Interviewer: The target is a putative pterin-4-alpha-carbinolamine dehydratase: MMSLTEKKCVPCEGGVPTIQGQEIENYTCQLKSKWTVVEEKLLRREFTFPDFVTALAFVNKVGAIAEEEGHHPDLHLSYGKVVVELWTHAIQGLSENDFIVAAKIDALGF

The starting binder is a nanobody: QVQLVESGGGLVQAGGSLRLSCAASGLTVSDFSMAWFRRAPGKEREFVAAITRYTGRIYYADSVKGRFTISRDHAKNTVSLQMNSLRPEDTAVYYCAAALYISRLGDGIRLYGVYWGQGTRVTVSA

A model of the two together, with the target as the first chain:
Amino acid sequence: MMSLTEKKCVPCEGGVPTIQGQEIENYTCQLKSKWTVVEEKLLRREFTFPDFVTALAFVNKVGAIAEEEGHHPDLHLSYGKVVVELWTHAIQGLSENDFIVAAKIDALGF
Amino acid sequence: QVQLVESGGGLVQAGGSLRLSCAASGLTVSDFSMAWFRRAPGKEREFVAAITRYTGRIYYADSVKGRFTISRDHAKNTVSLQMNSLRPEDTAVYYCAAALYISRLGDGIRLYGVYWGQGTRVTVSA
Repeated sequence: MMSLTEKKCVPCEGGVPTIQGQEIENYTCQLKSKWTVVEEKLLRREFTFPDFVTALAFVNKVGAIAEEEGHHPDLHLSYGKVVVELWTHAIQGLSENDFIVAAKIDALGF
Repeated sequence: QVQLVESGGGLVQAGGSLRLSCAASGLTVSDFSMAWFRRAPGKEREFVAAITRYTGRIYYADSVKGRFTISRDHAKNTVSLQMNSLRPEDTAVYYCAAALYISRLGDGIRLYGVYWGQGTRVTVSA
């Protein structure tokens, strides 16, 4: 069985069904940290840090992962806080890519 | 002083194999995305292969998929390119690169914060 961190993001074409219902839980059970699933449409997680420079460093690591996979979250950086949101624009909801990137962010150990 | 030194280039007949090596000093290969690019006579430098820093994902140019293999050796602080089933169109100067960031733009790979080696020449004869 291949873990989410071992999987690779692939381009997601429009018209493909979103991940919904029980399938969401099959993915979220593999995530090491608490991600919130919002309306079965996106993943969200808030990360807290002691200051801006450490939050910014986290943003840069997440950005590098996103560029490496070709799948990008929305990132909201403020002093001591980063909110990460993952969803797939082409299908207006959740794809496997969203869970793969979430798992790879979890692997950074924050 | 950061330095990337390529080796292993030379003359080889079509169908043959070569293994290129890139030795790094002044940086640790695991702290960077590592890549190979090449420049054929009269052409611009083009992407060949990369291995990514954080995810370990490997990318190849379509023209080399199945024939070339990129790898890195953390203990020796090197990155290598095994080139099999060589063709005359593989003739080029091959450059090792170390990048802070790597992104996929369309059919290409773009590097940011890049150190380049001096290159090693590969000539593939018919």

Where do they meet?

Designer: Along a target helix bearing Lys61, Ala64, Ile65 and the acidic run Glu67, Glu68 and Glu69. Nearby are the target's helical Lys104 and Leu108, and a loop with Lys8 and Cys9. The binder approaches with CDR2 and CDR3. Numbering is sequential along each chain, not by an antibody scheme. All structures and binding effects here come from computation, not measurement.

Interviewer: Binder Thr55 touches target Ile65, Glu69 and Lys104 and hydrogen-bonds to Glu68, while binder Ser103 rests on target Glu67. Does the Thr55Arg, Ser103Lys variant lose affinity?

Designer: Yes, much of the predicted affinity is lost, and no reliable pose emerges. Positive charges might seem to suit an acidic helix, but arginine may be too large for threonine's place.

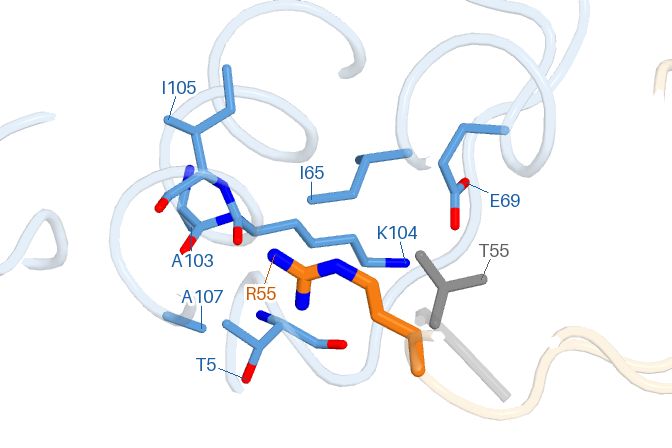
Thr55Arg overlaid on the earlier pose, with the old side chain gray, the new one orange, and target residues including Ile65, Glu69 and Lys104 blue. The close-ups each come from a single predicted structure, whose polar contacts are dashed; the description keeps to bonds found in a majority of the models.

Interviewer: Binder Thr52 hydrogen-bonds to target Glu68, as does the backbone of binder Arg53. With Thr52Ala and Arg53Ala, is binding tighter than at the start?

Designer: Yes, far tighter in the prediction, so this becomes the incumbent, the design to build on. Ala52 still touches target Glu68, Ala53 has no lasting contact, and binder Tyr59 gains a hydrogen bond to that glutamate. Smaller side chains may let CDR2 settle differently, though neither mutation is tested alone.

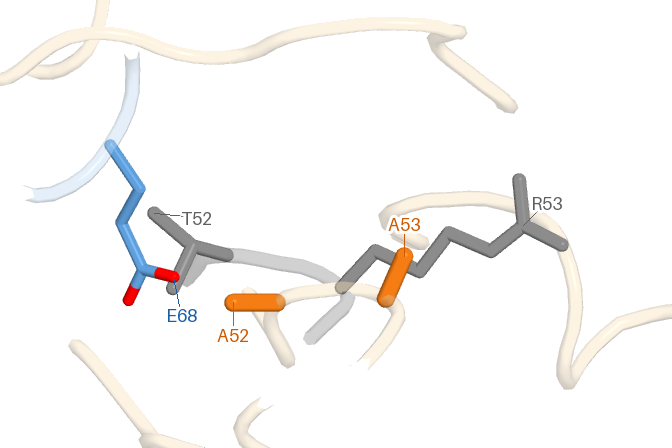
Thr52Ala and Arg53Ala beside target Glu68.

Interviewer: Binder Ser103 lies by target Glu67, which binder Tyr112 only grazes. Do Ser103Glu and Tyr112Val leave affinity intact?

Designer: No, predicted affinity drops sharply, with no dependable pose. The added glutamate may be repelled by the acidic run, and valine may support CDR3 less well.

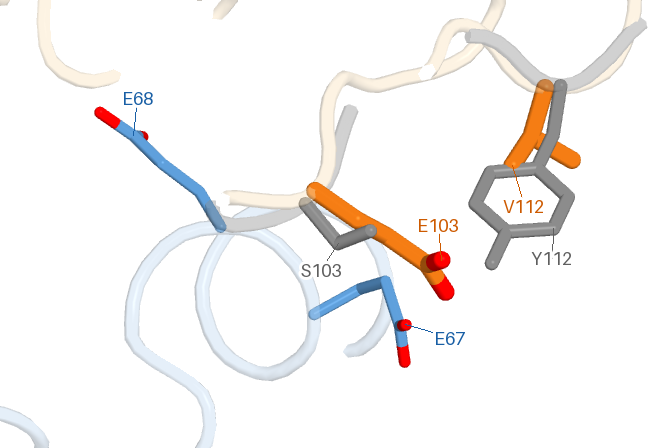
Ser103Glu and Tyr112Val overlaid on the earlier pose, with target Glu67 and Glu68.

Interviewer: Binder Tyr101 lies against target Gly63, Ala64 and Glu67, while binder Gly108 has no regular partner. Do Tyr101Gly and Gly108Arg make a better binder?

Designer: No, a far worse one is predicted, and its placement is uncertain. Removing the ring probably uncovers the helix, and changing where the glycines fall could reshape CDR3.

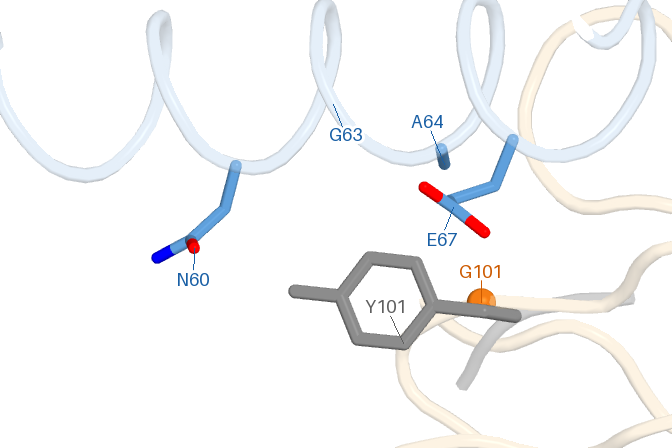
Tyr101Gly with target Asn60, Gly63, Ala64 and Glu67.

Interviewer: Thr55Gly replaces a side chain bonded to target Glu68, and Tyr101Met replaces that same ring on the helix. What do they do to the strength of the complex?

Designer: They weaken it greatly in the model, leaving no trustworthy pose. Glycine lacks threonine's hydroxyl and may loosen CDR2, but methionine could share the blame.

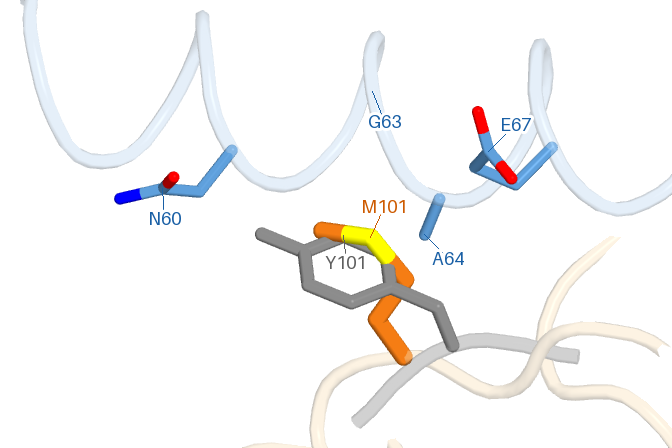
Tyr101Met with target Asn60, Gly63, Ala64 and Glu67.

Interviewer: Binder Tyr59 bonds to target Glu68, while binder Leu100 and Tyr112 brush target Ala64 and Glu67, respectively. Does the Tyr59Asp, Leu100Ile, Tyr112Phe variant lose affinity?

Designer: Yes, a large loss is predicted, without a clear binding mode. Aspartate near target Glu68 is the natural suspect, since the other mutations are conservative, but that is inference.

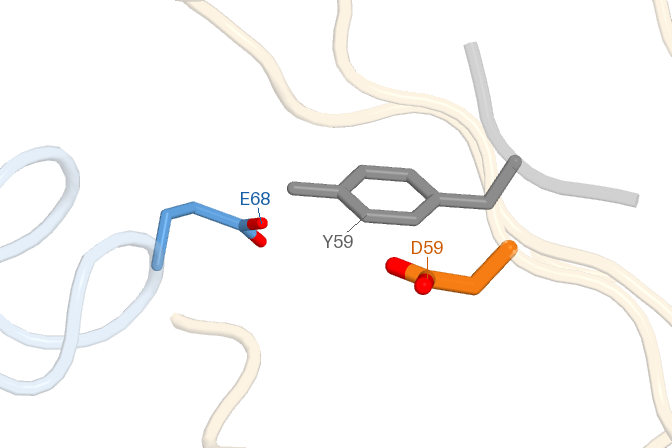
Tyr59Asp beside target Glu68.

Interviewer: Binder Tyr54 nestles against target Lys61, Ala64 and Leu108. Binder Ile102 touches target Glu68, and their backbones hydrogen-bond. Does the Tyr54Leu, Ile102Thr variant bind more tightly than the incumbent?

Designer: No, much less tightly by the prediction, which cannot place it reliably. Both side chains shrink, so lost nonpolar packing is plausible.

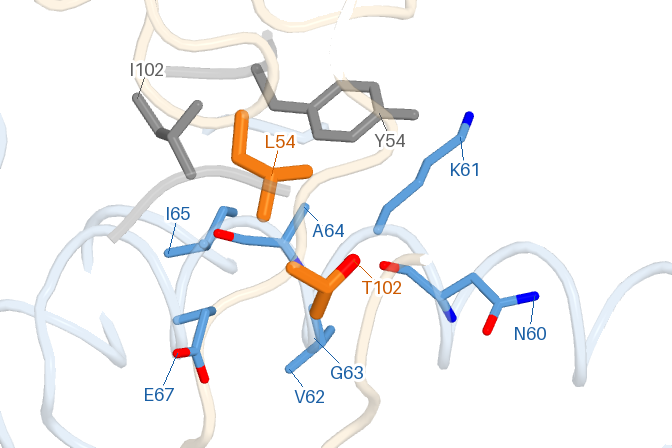
Tyr54Leu and Ile102Thr overlaid on the earlier pose, with target Lys61, Ala64, Ile65 and Glu67.

Interviewer: Binder Tyr59 and Ile102 both engage target Glu68. Do Tyr59Met and Ile102Asn leave affinity intact?

Designer: No, computed affinity falls steeply, and the pose is unresolved. Methionine cannot replace tyrosine's hydroxyl, and asparagine puts a polar group where a hydrophobic one may be preferred.

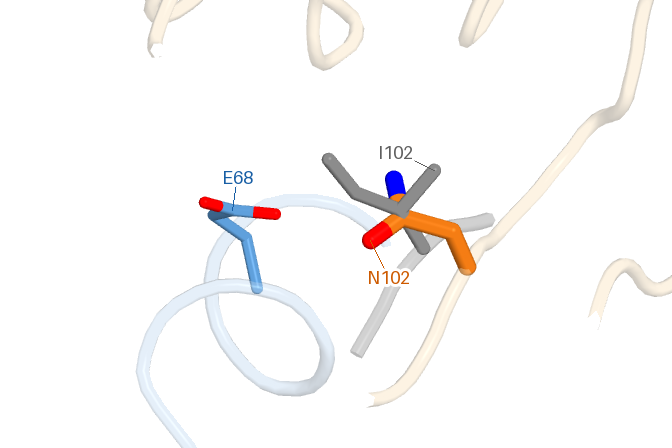
Ile102Asn beside target Glu68.

Interviewer: Binder Arg104 hydrogen-bonds to the backbone of target Cys9, Glu68 and Glu69, whereas binder Leu100 and Tyr112 hardly reach the helix. Do Leu100Glu, Arg104Leu and Tyr112Pro make a better binder?

Designer: No, a much worse one in the model, with no convincing pose. Leucine cannot make arginine's bonds, though the added acid or a proline-distorted loop could also matter.

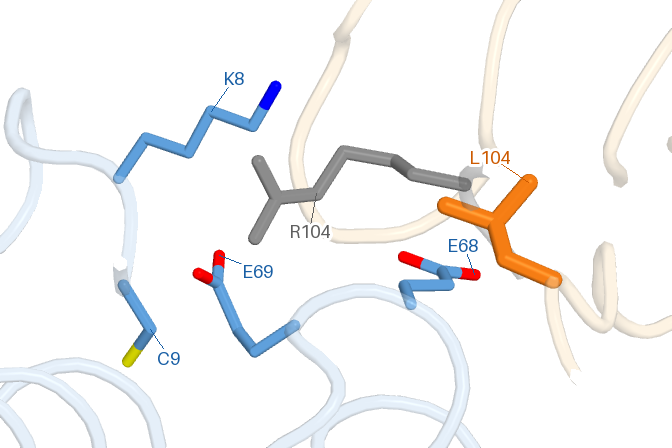
Arg104Leu with target Lys8, Cys9, Glu68 and Glu69.

Interviewer: Binder Ala52 touches target Glu68, and binder Tyr101 covers target Gly63, Ala64 and Glu67. What do Ala52Thr and Tyr101Ile do to the strength of the complex?

Designer: Nothing notable is predicted, so the incumbent stays. Ile101 still covers target Ala64 and Glu67, suggesting that a ring is not essential here. Thr52 touches target Glu68, which gains backbone bonds from binder Ala53 and Tyr54 but loses its bonds to binder Tyr59 and Ile102, perhaps an even trade.

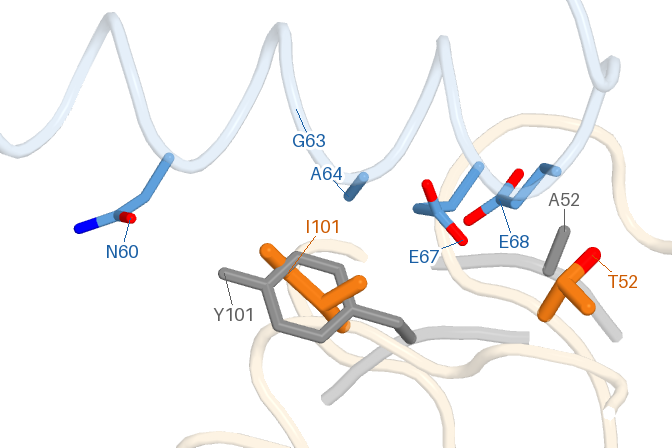
Tyr101Ile and Ala52Thr with target Gly63, Ala64, Glu67 and Glu68.

Interviewer: Binder Arg57 bonds to the backbone of target Glu6 and Lys7, but sits near the like charges of target Lys8 and Lys104. Binder Ile102 and Arg104 hold the backbone around target Glu68. Does the Arg57Tyr, Ile102His, Arg104Ile variant lose affinity?

Designer: Yes, predicted affinity is lost. Tyr57 lies against target Lys8 and hydrogen-bonds to target Glu69 and Lys104. However, His102 touches target Glu68 without the backbone bond, and Ile104 makes no lasting contact. The CDR3 losses may outweigh whatever tyrosine adds.

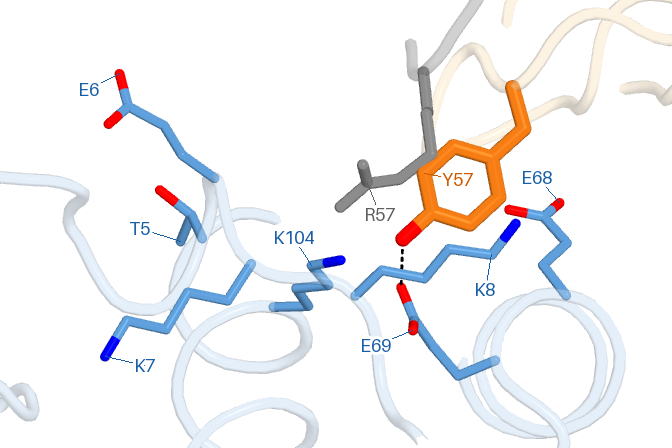
Arg57Tyr with target Glu6, Lys7, Lys8, Glu68, Glu69 and Lys104.

Interviewer: Ala52Thr changes a contact with target Glu68, and Arg104Leu replaces the link between target Cys9 and the acidic run. Together, do they give tighter binding than the incumbent's?

Designer: No, modelled binding is weaker. Thr52 keeps its contact, but Leu104 finds no stable partner. Ala52Thr is tolerated alongside Tyr101Ile, so the missing arginine is the likelier cause.

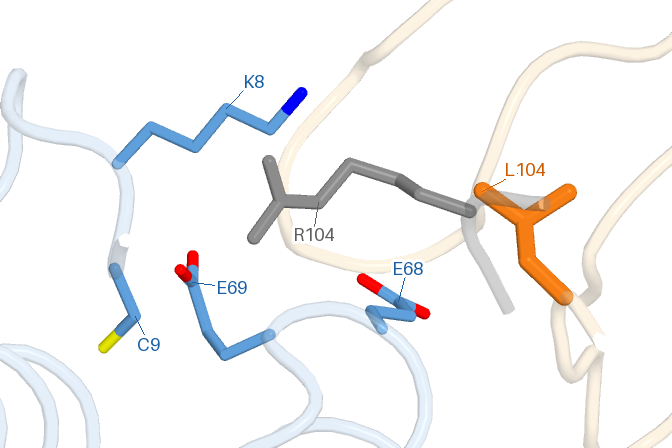
Arg104Leu with target Lys8, Cys9, Glu68 and Glu69.

Interviewer: Binder Val29 and Phe32, in CDR1, have no consistent target contact, while Ile102 touches and bonds to target Glu68. Do Val29Ile, Phe32Tyr and Ile102Leu leave affinity intact?

Designer: Predicted affinity actually increases, and all three enter the incumbent. Leu102 keeps the backbone bond, though not the packing, and binder Ser103 now hydrogen-bonds to target Glu67. Leucine may seat CDR3 better, or the CDR1 mutations may help indirectly.

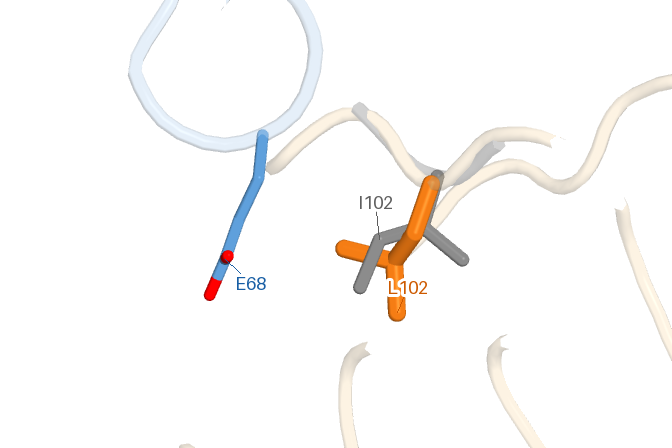
Ile102Leu beside target Glu68.

Interviewer: Binder Tyr54 covers target Lys61, Ala64 and Leu108. Binder Arg57 and Arg104 both bond to the target loop, and Arg57 now forms a salt bridge with target Glu68. Do Tyr54Asp, Arg57Ser and Arg104Lys make a better binder?

Designer: No, the prediction is far worse, with no credible pose. Aspartate gives up the ring, serine has little reach, and lysine offers fewer hydrogen bonds than arginine. Any of these could contribute.

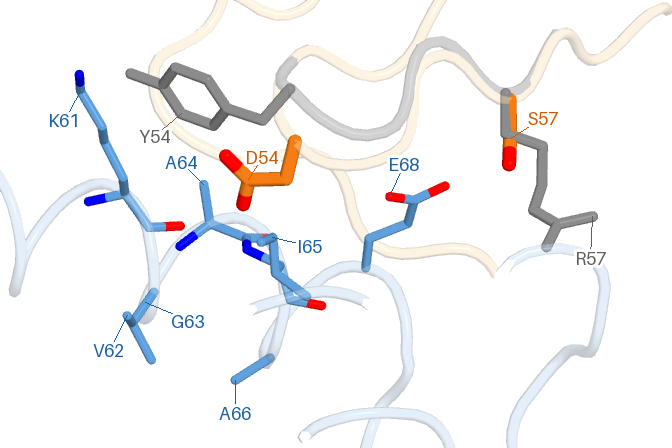
Arg57Ser and Tyr54Asp overlaid on the earlier pose, with target Lys61, Ala64, Ile65 and Glu68.

Interviewer: Binder Tyr54 and Tyr101 both lean on the helix around target Ala64. What do Tyr54Glu and Tyr101Asn do to the strength of the complex?

Designer: They are predicted to weaken it severely, and no pose is well supported. Smaller polar groups are probably poor partners for this patch of hydrocarbon surface.

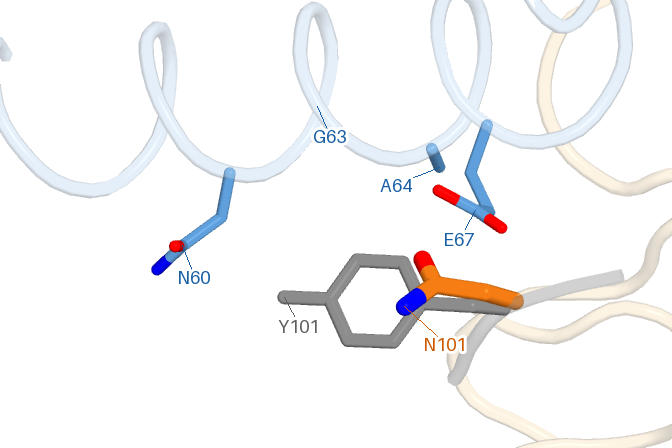
Tyr101Asn overlaid on the earlier pose, with target Asn60, Gly63, Ala64 and Glu67.

Interviewer: Binder Arg57 holds the target loop and Glu68 while sitting close to target Lys104, and binder Tyr112 skims target Glu67. Does the Arg57Tyr, Tyr112Arg variant lose affinity?

Designer: No, it gains predicted affinity and becomes the incumbent. Tyr57 rests against target Lys8 and hydrogen-bonds to target Glu69, Lys104 and the Lys7 backbone. Arg112 has no persistent contact, while binder Asp31 gains a salt bridge with target Lys61. Tyrosine may turn a repulsion into a hydrogen bond, and unlike the earlier Arg57Tyr variant, this one keeps binder Arg104 and the backbone bond at 102. Still, Tyr112Arg could contribute.

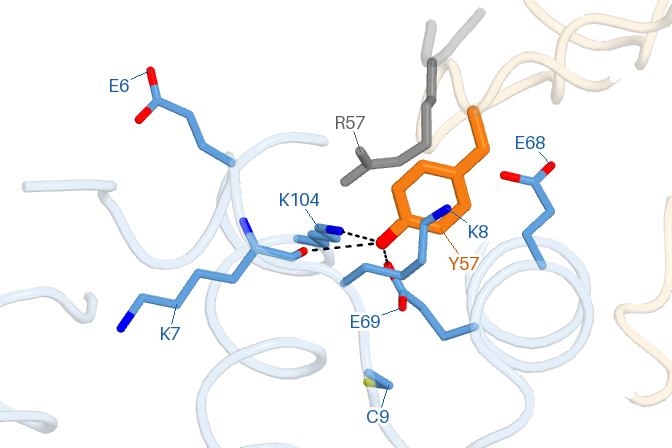
Arg57Tyr with target Lys7, Lys8, Glu68, Glu69 and Lys104.

Interviewer: Which design comes out best overall?

Designer: That one, which is predicted to bind far better than the start and has a confidently modelled interface. It carries Val29Ile, Phe32Tyr, Thr52Ala, Arg53Ala, Arg57Tyr, Ile102Leu and Tyr112Arg: QVQLVESGGGLVQAGGSLRLSCAASGLTISDYSMAWFRRAPGKEREFVAAIAAYTGYIYYADSVKGRFTISRDHAKNTVSLQMNSLRPEDTAVYYCAAALYLSRLGDGIRLRGVYWGQGTRVTVSA

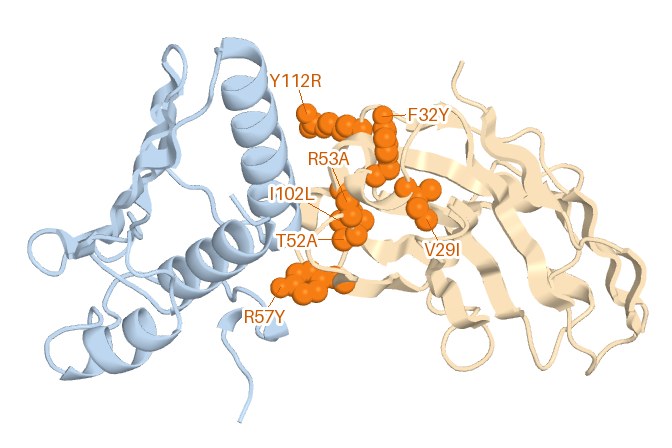
The whole final complex, with the target pale blue, the binder pale orange and the side chains that differ from the start as orange spheres.

Interviewer: So what does this target want from a binder?

Designer: The predictions favor surrounding target Glu68 with hydrogen bonds, from binder Thr55 and the backbones of binder residues 53, 54 and 102. On the binder, they favor alanines at 52 and 53, though threonine can be tolerated at 52, with leucine at 102 and a small serine at 103 facing target Glu67. Binder Tyr54 and a sizeable hydrophobic residue at 101 cover the patch around target Ala64. Binder Tyr57 and Arg104 link the target's loop to its Glu69.

They disfavor acids at binder positions 54, 59 and 103, glycine at 55 or 101, arginine at 55, polar residues at 102, and replacing Arg104. Because the mutations come in groups, each of these preferences is an inference from combinations.